# Fitting an antibody to a charged helical surface

This site poses a problem of mixed charge: acidic and basic side chains sit close together on short helices, with small nonpolar patches among them. The target is a secreted protein, or possibly one domain of it, and the binder is an antibody Fv.

Target sequence: MTTYVITIPGTFLRDPSDDVRSALVRLLRPADPHHTSLGQQEDLDLLTVNDDNTFSIRLEVTADDSRNAEEDAKRTAASALREAGFAPDEAPLGPATVTGIDNQA

Starting design: VH: EVQLVQSGAEVKKPGESLRISCKGSGYTFNLPPIEWVRQMPGKGLEWMGDIPLLISSTNYSPSFQGHVTISADKSISTAYLQWSSLKASDTAMYYCARSDGSGTIALAYWGQGTLVTVSS VL: DIVMTQTPLSLPVTPGEPASISCKSSQSLGGEDDPIQYLTWYLQKPGQSPQLLIYWASDRASGVPDRFSGSGSGTDFTLKISRVEAEDVGVYYCQNELTKTPTFGQGTKLEIK

Predicted structure:
Amino acid sequence: MTTYVITIPGTFLRDPSDDVRSALVRLLRPADPHHTSLGQQEDLDLLTVNDDNTFSIRLEVTADDSRNAEEDAKRTAASALREAGFAPDEAPLGPATVTGIDNQA
Amino acid sequence: EVQLVQSGAEVKKPGESLRISCKGSGYTFNLPPIEWVRQMPGKGLEWMGDIPLLISSTNYSPSFQGHVTISADKSISTAYLQWSSLKASDTAMYYCARSDGSGTIALAYWGQGTLVTVSS
Amino acid sequence: DIVMTQTPLSLPVTPGEPASISCKSSQSLGGEDDPIQYLTWYLQKPGQSPQLLIYWASDRASGVPDRFSGSGSGTDFTLKISRVEAEDVGVYYCQNELTKTPTFGQGTKLEIK
Repeated sequence: MTTYVITIPGTFLRDPSDDVRSALVRLLRPADPHHTSLGQQEDLDLLTVNDDNTFSIRLEVTADDSRNAEEDAKRTAASALREAGFAPDEAPLGPATVTGIDNQA
Repeated sequence: EVQLVQSGAEVKKPGESLRISCKGSGYTFNLPPIEWVRQMPGKGLEWMGDIPLLISSTNYSPSFQGHVTISADKSISTAYLQWSSLKASDTAMYYCARSDGSGTIALAYWGQGTLVTVSS
Repeated sequence: DIVMTQTPLSLPVTPGEPASISCKSSQSLGGEDDPIQYLTWYLQKPGQSPQLLIYWASDRASGVPDRFSGSGSGTDFTLKISRVEAEDVGVYYCQNELTKTPTFGQGTKLEIK
């Protein structure tokens, strides 16, 4: 089992309110990358929303390999967005990528 | 345990108003959208609309836009489906449903259904 | 709106035999590079509410026997039952979960002949 930091890019095609952004952070907080050495050292934010409504979600995921970690992270992000009221085509996600590996495991 | 409990069966006449309810229990404050599904007698499932409980943006199927009103009272975890003037063609079973909050986005939990009969 | 087309609409099966149900969407329910396919299967047994069987095209919901399997991508999806049991009778529905108007297929009635 290895702990990964996975970045999932996306685009809001419907503007998120401040309440929605706060709800997304709350839903994703259990996977906050600040629990990893890399997340603390780089101060990696759980959610970044840019002025053009693109966003990045960064999650810590423990899995057997990077492919499983990427799939698990993308499922977590998709679920949180749906709970926040976004259909998948209202906030389409791009490919998940490994952006960090926590070497303590 | 997550449950959706719907209000009881209704027998109404054309032109009457009606509001049916769907009460969620067994989960915490962060509710996923509540969705409504119609099933006419002997027919398939039809998605009617949903209400995301974190925001005010209700969505409707084009077939139901303007014919029903979906609303919610978040303080009691209850969603509503409402008609101002029922028609005989509104005779159907109505289900509410939601996802498994932190698992899948598919409709994992379904209410027991509310049978609405509209007849002269 | 996405049109979901199921075939067959009626599926008589002998117990112990396999069954296969097709669902086709009018547009893709997942990107080429996206492992997620936003297609869901439900079963409605006689006199009951619908129950979730398969989500994201191939993931079994909790408590669903492994004789049920889903597959497919893009616009073509399949639900298979490896050996039909009497308790599997009912109407099977596919649903698009991609858009904010998540439409159902017409249903496939599985019955014991």

All structures and binding changes here are computed, and none has been confirmed by measurement. Binder residues are marked HC (heavy chain) or LC (light chain) and numbered sequentially along each chain; unmarked residues belong to the target. Each mutant is built on and compared with the working design, the best so far.

## The loops around E83, G85 and K74

Problem: In HC P33S + HC D100N + LC L98Y, the proline rests on E83, the aspartate has no lasting contact, and the leucine lies against P88 and D89, pairing backbones with D89. Is the predicted effect beneficial, detrimental or neutral?

Solution: Neutral, so the starting design stays. HC S33 hydrogen-bonds to E83, HC N100 remains unengaged, and LC Y98 keeps the leucine's contacts. Gains around LC D34 may offset packing lost at G85 and K74.

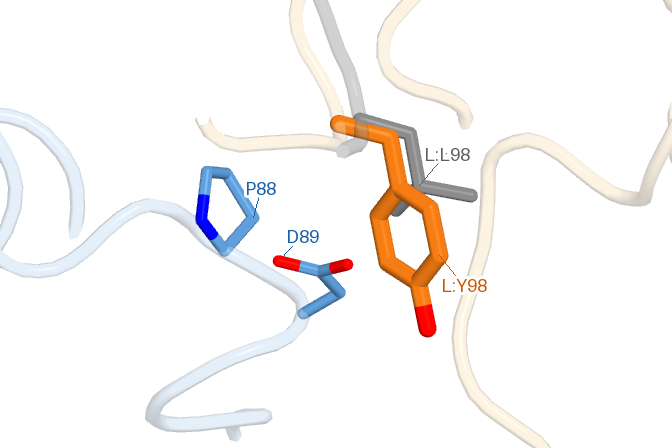
LC L98Y beside P88 and D89, with the old side chain gray, the new one orange and target residues blue. Here and below, any dashes link polar atoms that lie close in one sampled model; the text counts only contacts that most of the models share.

Problem: HC P32R + HC P52Y + LC K100W replaces a proline grazing E83, a proline against G85 and a lysine against E90. Can it out-bind the working design in the prediction?

Solution: No, it falls far short. No reliable binding geometry emerges, so contacts cannot explain why, though the added bulk may be hard to accommodate.

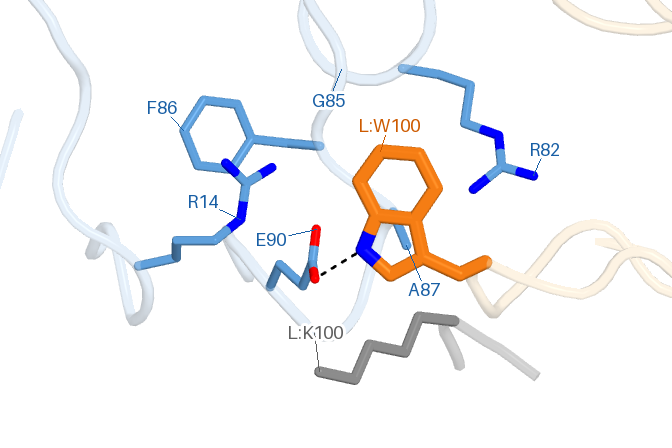
LC K100W with surrounding target residues, including R82, A87 and E90.

Problem: HC P52A + LC I36D alters the proline against G85 and an isoleucine against K74. How would you characterise the predicted effect?

Solution: Favourable: binding improves, and this becomes the working design. HC A52 only skims E83 and G85, while LC D36 forms salt bridges with K74 and R75. A carboxylate suits these adjacent positive charges and probably drives the gain, though it is not tested alone.

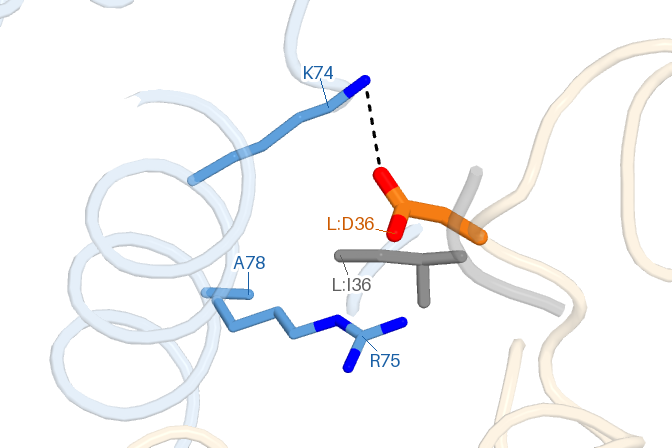
LC I36D beside K74, R75 and A78.

## CDR-H1 and the rim at P88 and D89

Problem: HC L31D + LC G31Y changes a leucine whose backbone hydrogen-bonds to E83 and a glycine with no lasting contact. How does it look for predicted binding?

Solution: Poor; binding deteriorates. LC Y31 hydrogen-bonds to the backbone of P88 and D89 and reaches P92, but HC D31 loses the E83 bond and HC I105 leaves S79. An acid near E83 may cost more than the tyrosine adds.

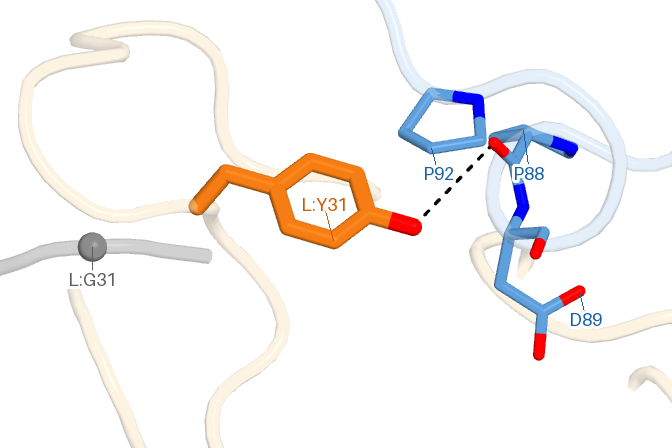
LC G31Y beside P88, D89 and P92.

Problem: HC A52K + LC L98I replaces the alanine skimming E83 and G85 and the leucine on P88 and D89. Is binding predicted to stay intact?

Solution: Yes, essentially untouched, and the working design stays. HC K52 settles against G85, while LC I98 loses packing but keeps the backbone bond to D89. The changes may roughly cancel.

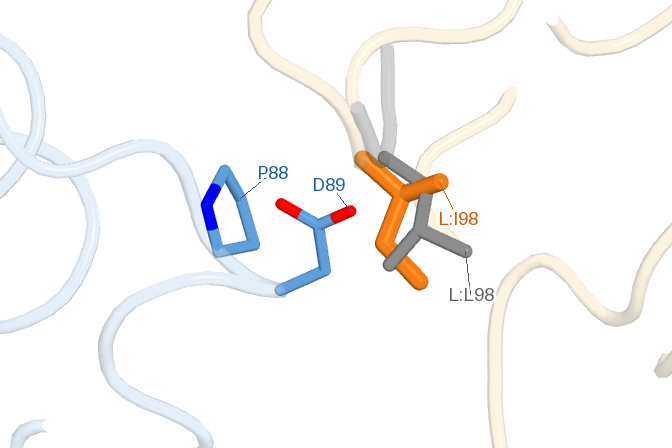
LC L98I beside P88 and D89.

Problem: HC L31E + LC L98D replaces the leucines whose backbones bond to E83 and D89, respectively. How does predicted binding compare with the working design?

Solution: It is far worse, and the complex cannot be modelled with confidence. Each new carboxylate would sit near a target acid, making repulsion a plausible cause.

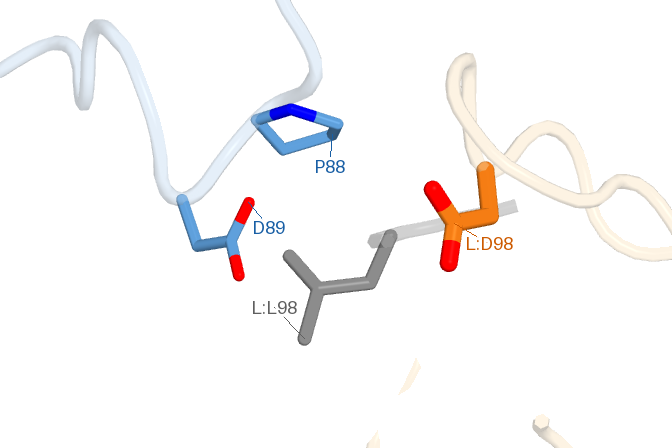
LC L98D with P88 and D89.

Problem: In HC P32H + HC T104S + LC D33N, the proline rests on E83, the threonine brushes S79 and the aspartate has no stable partner. Which label fits the prediction: beneficial, detrimental or neutral?

Solution: Beneficial, and all three mutations carry forward. HC H32 hydrogen-bonds to E83, HC S104 makes a backbone hydrogen bond with S79, and HC L31 now packs against R26 and L27. LC N33 stays unengaged. The added polar bonds and packing probably help together.

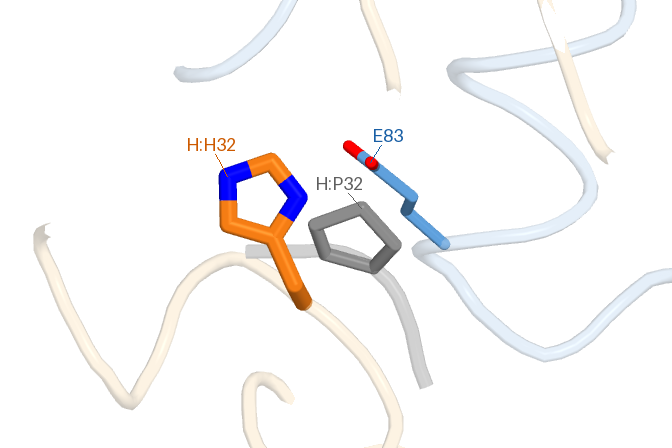
HC P32H beside E83.

## CDR-H3 and its neighbouring loops

Problem: HC S102K + LC L98R + LC K100G alters a serine with a backbone bond to S79, the leucine on P88 and D89, and the lysine on E90. Is it predicted to out-bind the working design?

Solution: No, it falls far short. HC K102 loses the S79 bond, LC R98 keeps only its backbone bond, and LC G100 hardly reaches the target. The salt bridge from LC D36 to K74 also goes, suggesting widespread loosening.

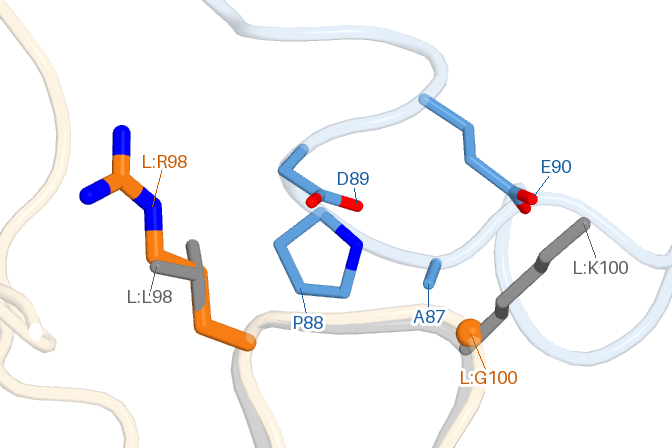
LC L98R + LC K100G beside A87, P88, D89 and E90.

Problem: HC L54R + HC G103S replaces a leucine nestled against A23, R26 and L27 and a glycine grazing R75, T76 and S79. What is the predicted effect?

Solution: Strongly unfavourable: binding suffers. HC R54 brings positive charge close to R26, and HC L31 loses its packing on R26 and L27. HC S103 remains peripheral, so repulsion at this largely nonpolar patch is the likelier cause.

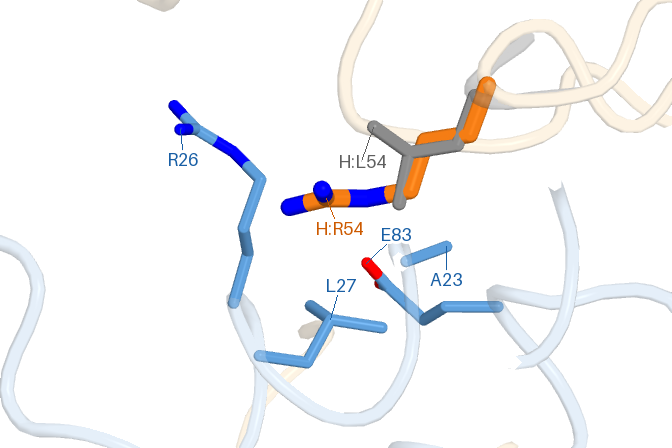
HC L54R with A23, R26, L27 and E83.

Problem: HC P33S + LC T99I changes the proline on E83 and a threonine on D89. How does binding look in the model?

Solution: Poor; it weakens. HC S33 and HC S99 gain hydrogen bonds to E83, but HC H32 loses its own. LC I99 still contacts D89. Since HC P33S appeared earlier in a neutral mutant, the cost may lie in displacing the histidine's bond or placing a hydrocarbon against an acid.

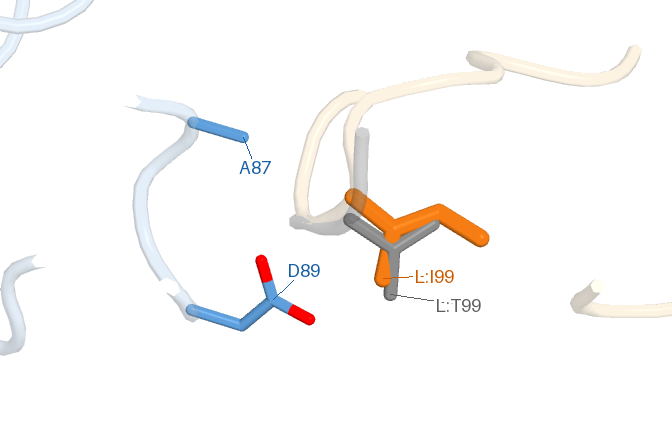
LC T99I beside A87 and D89.

Problem: HC S102H + LC D59Y + LC L98M replaces the serine bonded to S79, an aspartate salt-bridged to R75, and the leucine on P88 and D89. Does predicted binding stay intact?

Solution: No, it is impaired. LC M98 preserves the leucine's contacts, but HC H102 loses the S79 bond and LC Y59 trades the salt bridge for hydrogen bonding and packing. HC D50 also parts from R82. Weaker polar pairing probably contributes.

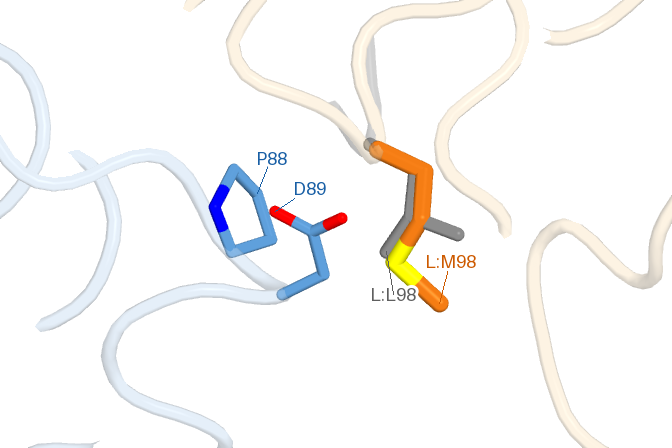
LC L98M beside P88 and D89.

Problem: HC S99D + LC L98D changes a serine just touching E83 and the leucine on P88 and D89. How does it compare with the working design in predicted binding?

Solution: It binds far worse, with no dependable placement on the target. Both mutants containing LC L98D behave this way, suggesting repulsion from D89, although each also adds an acid near E83.

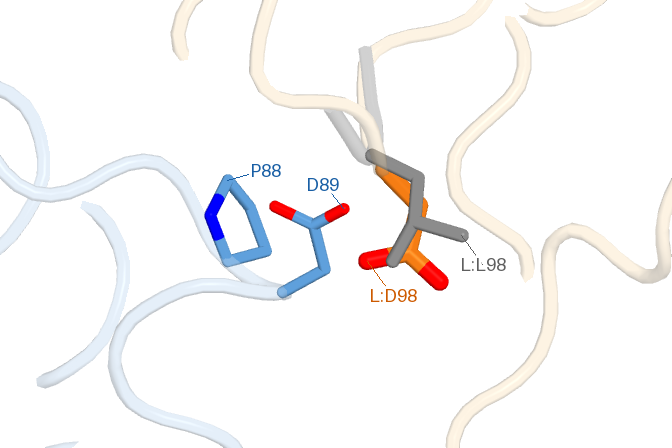
LC L98D with P88 and D89, the mutant overlaid on the working design's pose.

## The R82 and E83 pair and the flanking contacts

Problem: HC P33K + LC G31Y replaces the proline on E83 and the unengaged glycine. Is the predicted effect beneficial, detrimental or neutral?

Solution: Beneficial, giving a new working design. HC K33 packs along R82 and E83 and makes a backbone hydrogen bond with E83, HC S99 also bonds to E83, and LC Y31 rests on P92. These gains apparently outweigh like charge near R82 and the lost salt bridge between HC D50 and R82. The tyrosine's reappearance here points to HC L31D as the earlier liability.

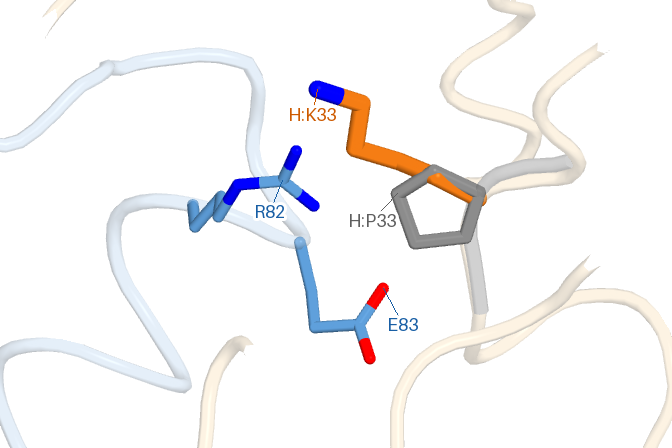
HC P33K beside R82 and E83.

Problem: HC T28D + LC K100S alters a threonine at the fringe of R26 and the lysine on E90. Can it beat the working design's predicted binding?

Solution: No, it ties and is set aside. HC D28 forms no salt bridge with R26, and LC S100 only skims A87, D89 and E90. The lysine's packing seems dispensable.

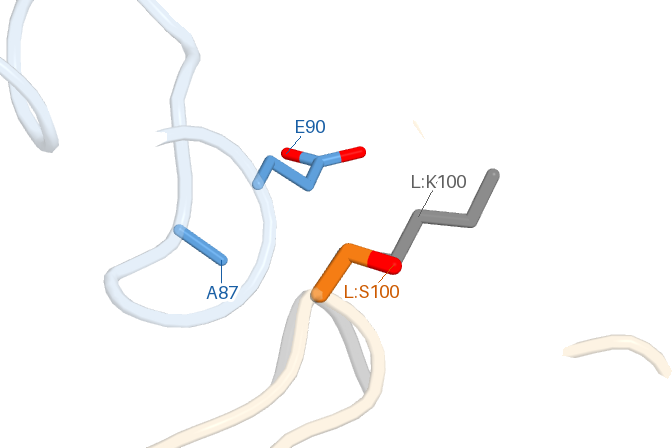
LC K100S with A87 and E90.

Problem: HC I105V + LC D36I changes an isoleucine on S79 and R82 and the aspartate bridging K74 and R75, close to E71. How would you characterise the modelled effect?

Solution: Unfavourable: binding suffers. The shorter HC V105 keeps R82 but loses S79, as does HC S104, and LC I36 makes no lasting contact. This reversal supports the value of LC D36, though the valine may share the cost.

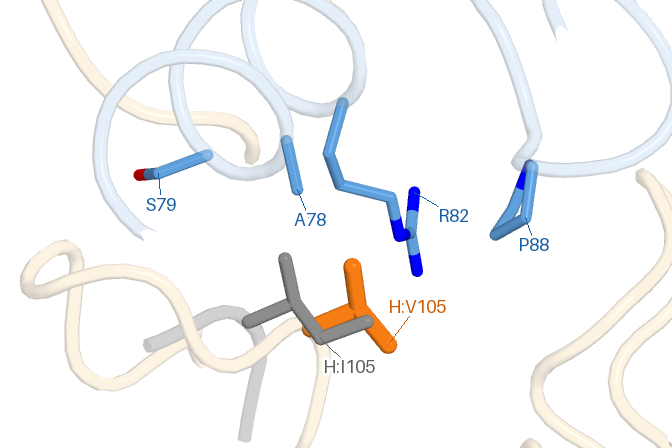
HC I105V with A78, S79, R82 and P88.

Problem: HC S102G + LC K100S replaces a serine now only brushing T76 and S79, and the lysine on E90. How does predicted binding look?

Solution: Unremarkable, with binding about the same and the working design retained. HC G102 gains a backbone hydrogen bond with T76, while LC S100 makes only glancing contacts. Neither original side chain appears essential.

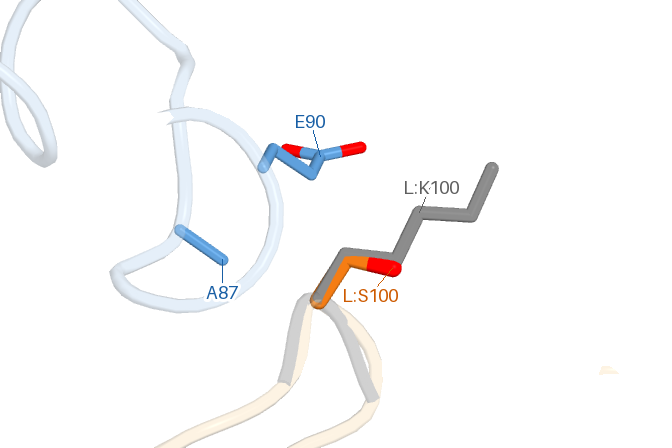
LC K100S near A87 and E90.

Problem: HC S102G + LC E97H + LC K100S repeats that pair and also changes a glutamate grazing R82 and P88. Is binding expected to stay intact?

Solution: Yes, essentially untouched, so nothing carries forward. LC H97 is as peripheral as the glutamate, and HC G102 merely brushes S79. The matching outcome suggests that LC E97H matters little.

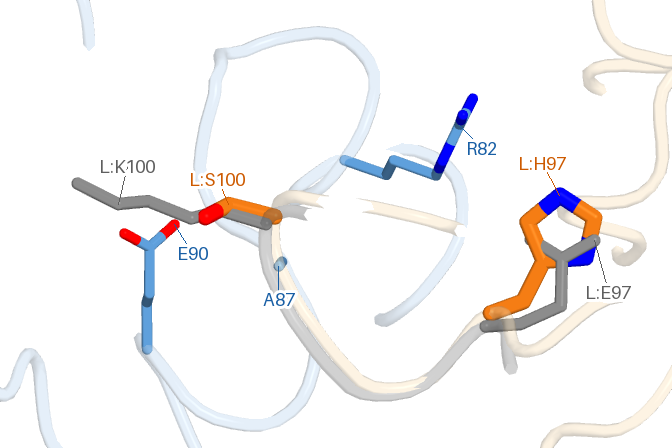
LC E97H + LC K100S with R82, A87 and E90.

Problem: HC L31M + HC K33E + LC T99E replaces the leucine on R26 and L27, the lysine along R82 and E83, and the threonine on D89. How does predicted binding compare with the working design?

Solution: It is far worse. HC M31 keeps the leucine's packing, but HC E33 sits close to E83 and LC E99 close to D89. Repulsion between acids is the likely reason.

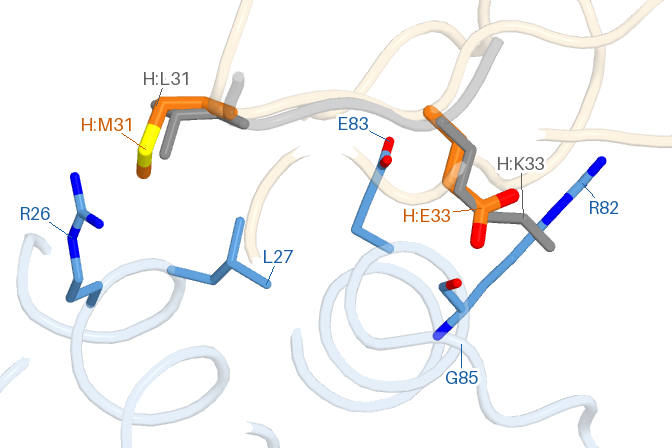
HC L31M + HC K33E with R26, L27, R82, E83 and G85.

## The whole interface

The best design carries HC P32H + HC P33K + HC P52A + HC T104S + LC G31Y + LC D33N + LC I36D. Its interface is modelled with confidence, and it is predicted to bind far better than the starting design.

Final design: VH: EVQLVQSGAEVKKPGESLRISCKGSGYTFNLHKIEWVRQMPGKGLEWMGDIALLISSTNYSPSFQGHVTISADKSISTAYLQWSSLKASDTAMYYCARSDGSGSIALAYWGQGTLVTVSS VL: DIVMTQTPLSLPVTPGEPASISCKSSQSLGYENDPDQYLTWYLQKPGQSPQLLIYWASDRASGVPDRFSGSGSGTDFTLKISRVEAEDVGVYYCQNELTKTPTFGQGTKLEIK

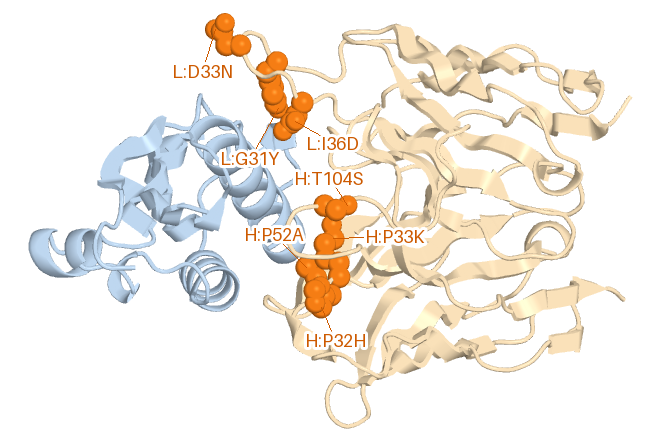
The final complex, with the target pale blue, the binder pale orange and side chains that differ from the start as orange spheres.

The predictions favour matching charge patch by patch. K74 and R75 suit the carboxylates of LC D34, LC D36 and LC D59, while R82 pairs with HC E35. E83 suits hydrogen-bond partners such as HC H32 and HC S99, with HC K33 lying alongside. S79 favours small CDR-H3 residues that allow backbone bonding, backed by HC I105.

Nonpolar contact comes from HC L31 and HC L54 around L27, and from LC Y31 on P92. LC L98 pairs backbones with D89, and the predictions favour an uncharged, hydrophobic side chain there. Because mutations always came in groups, these individual roles remain inferences.

The predictions disfavour new acids near E83 or D89, arginine beside R26, bulky replacements for HC S102, and giving up the salt bridges to K74 and R75.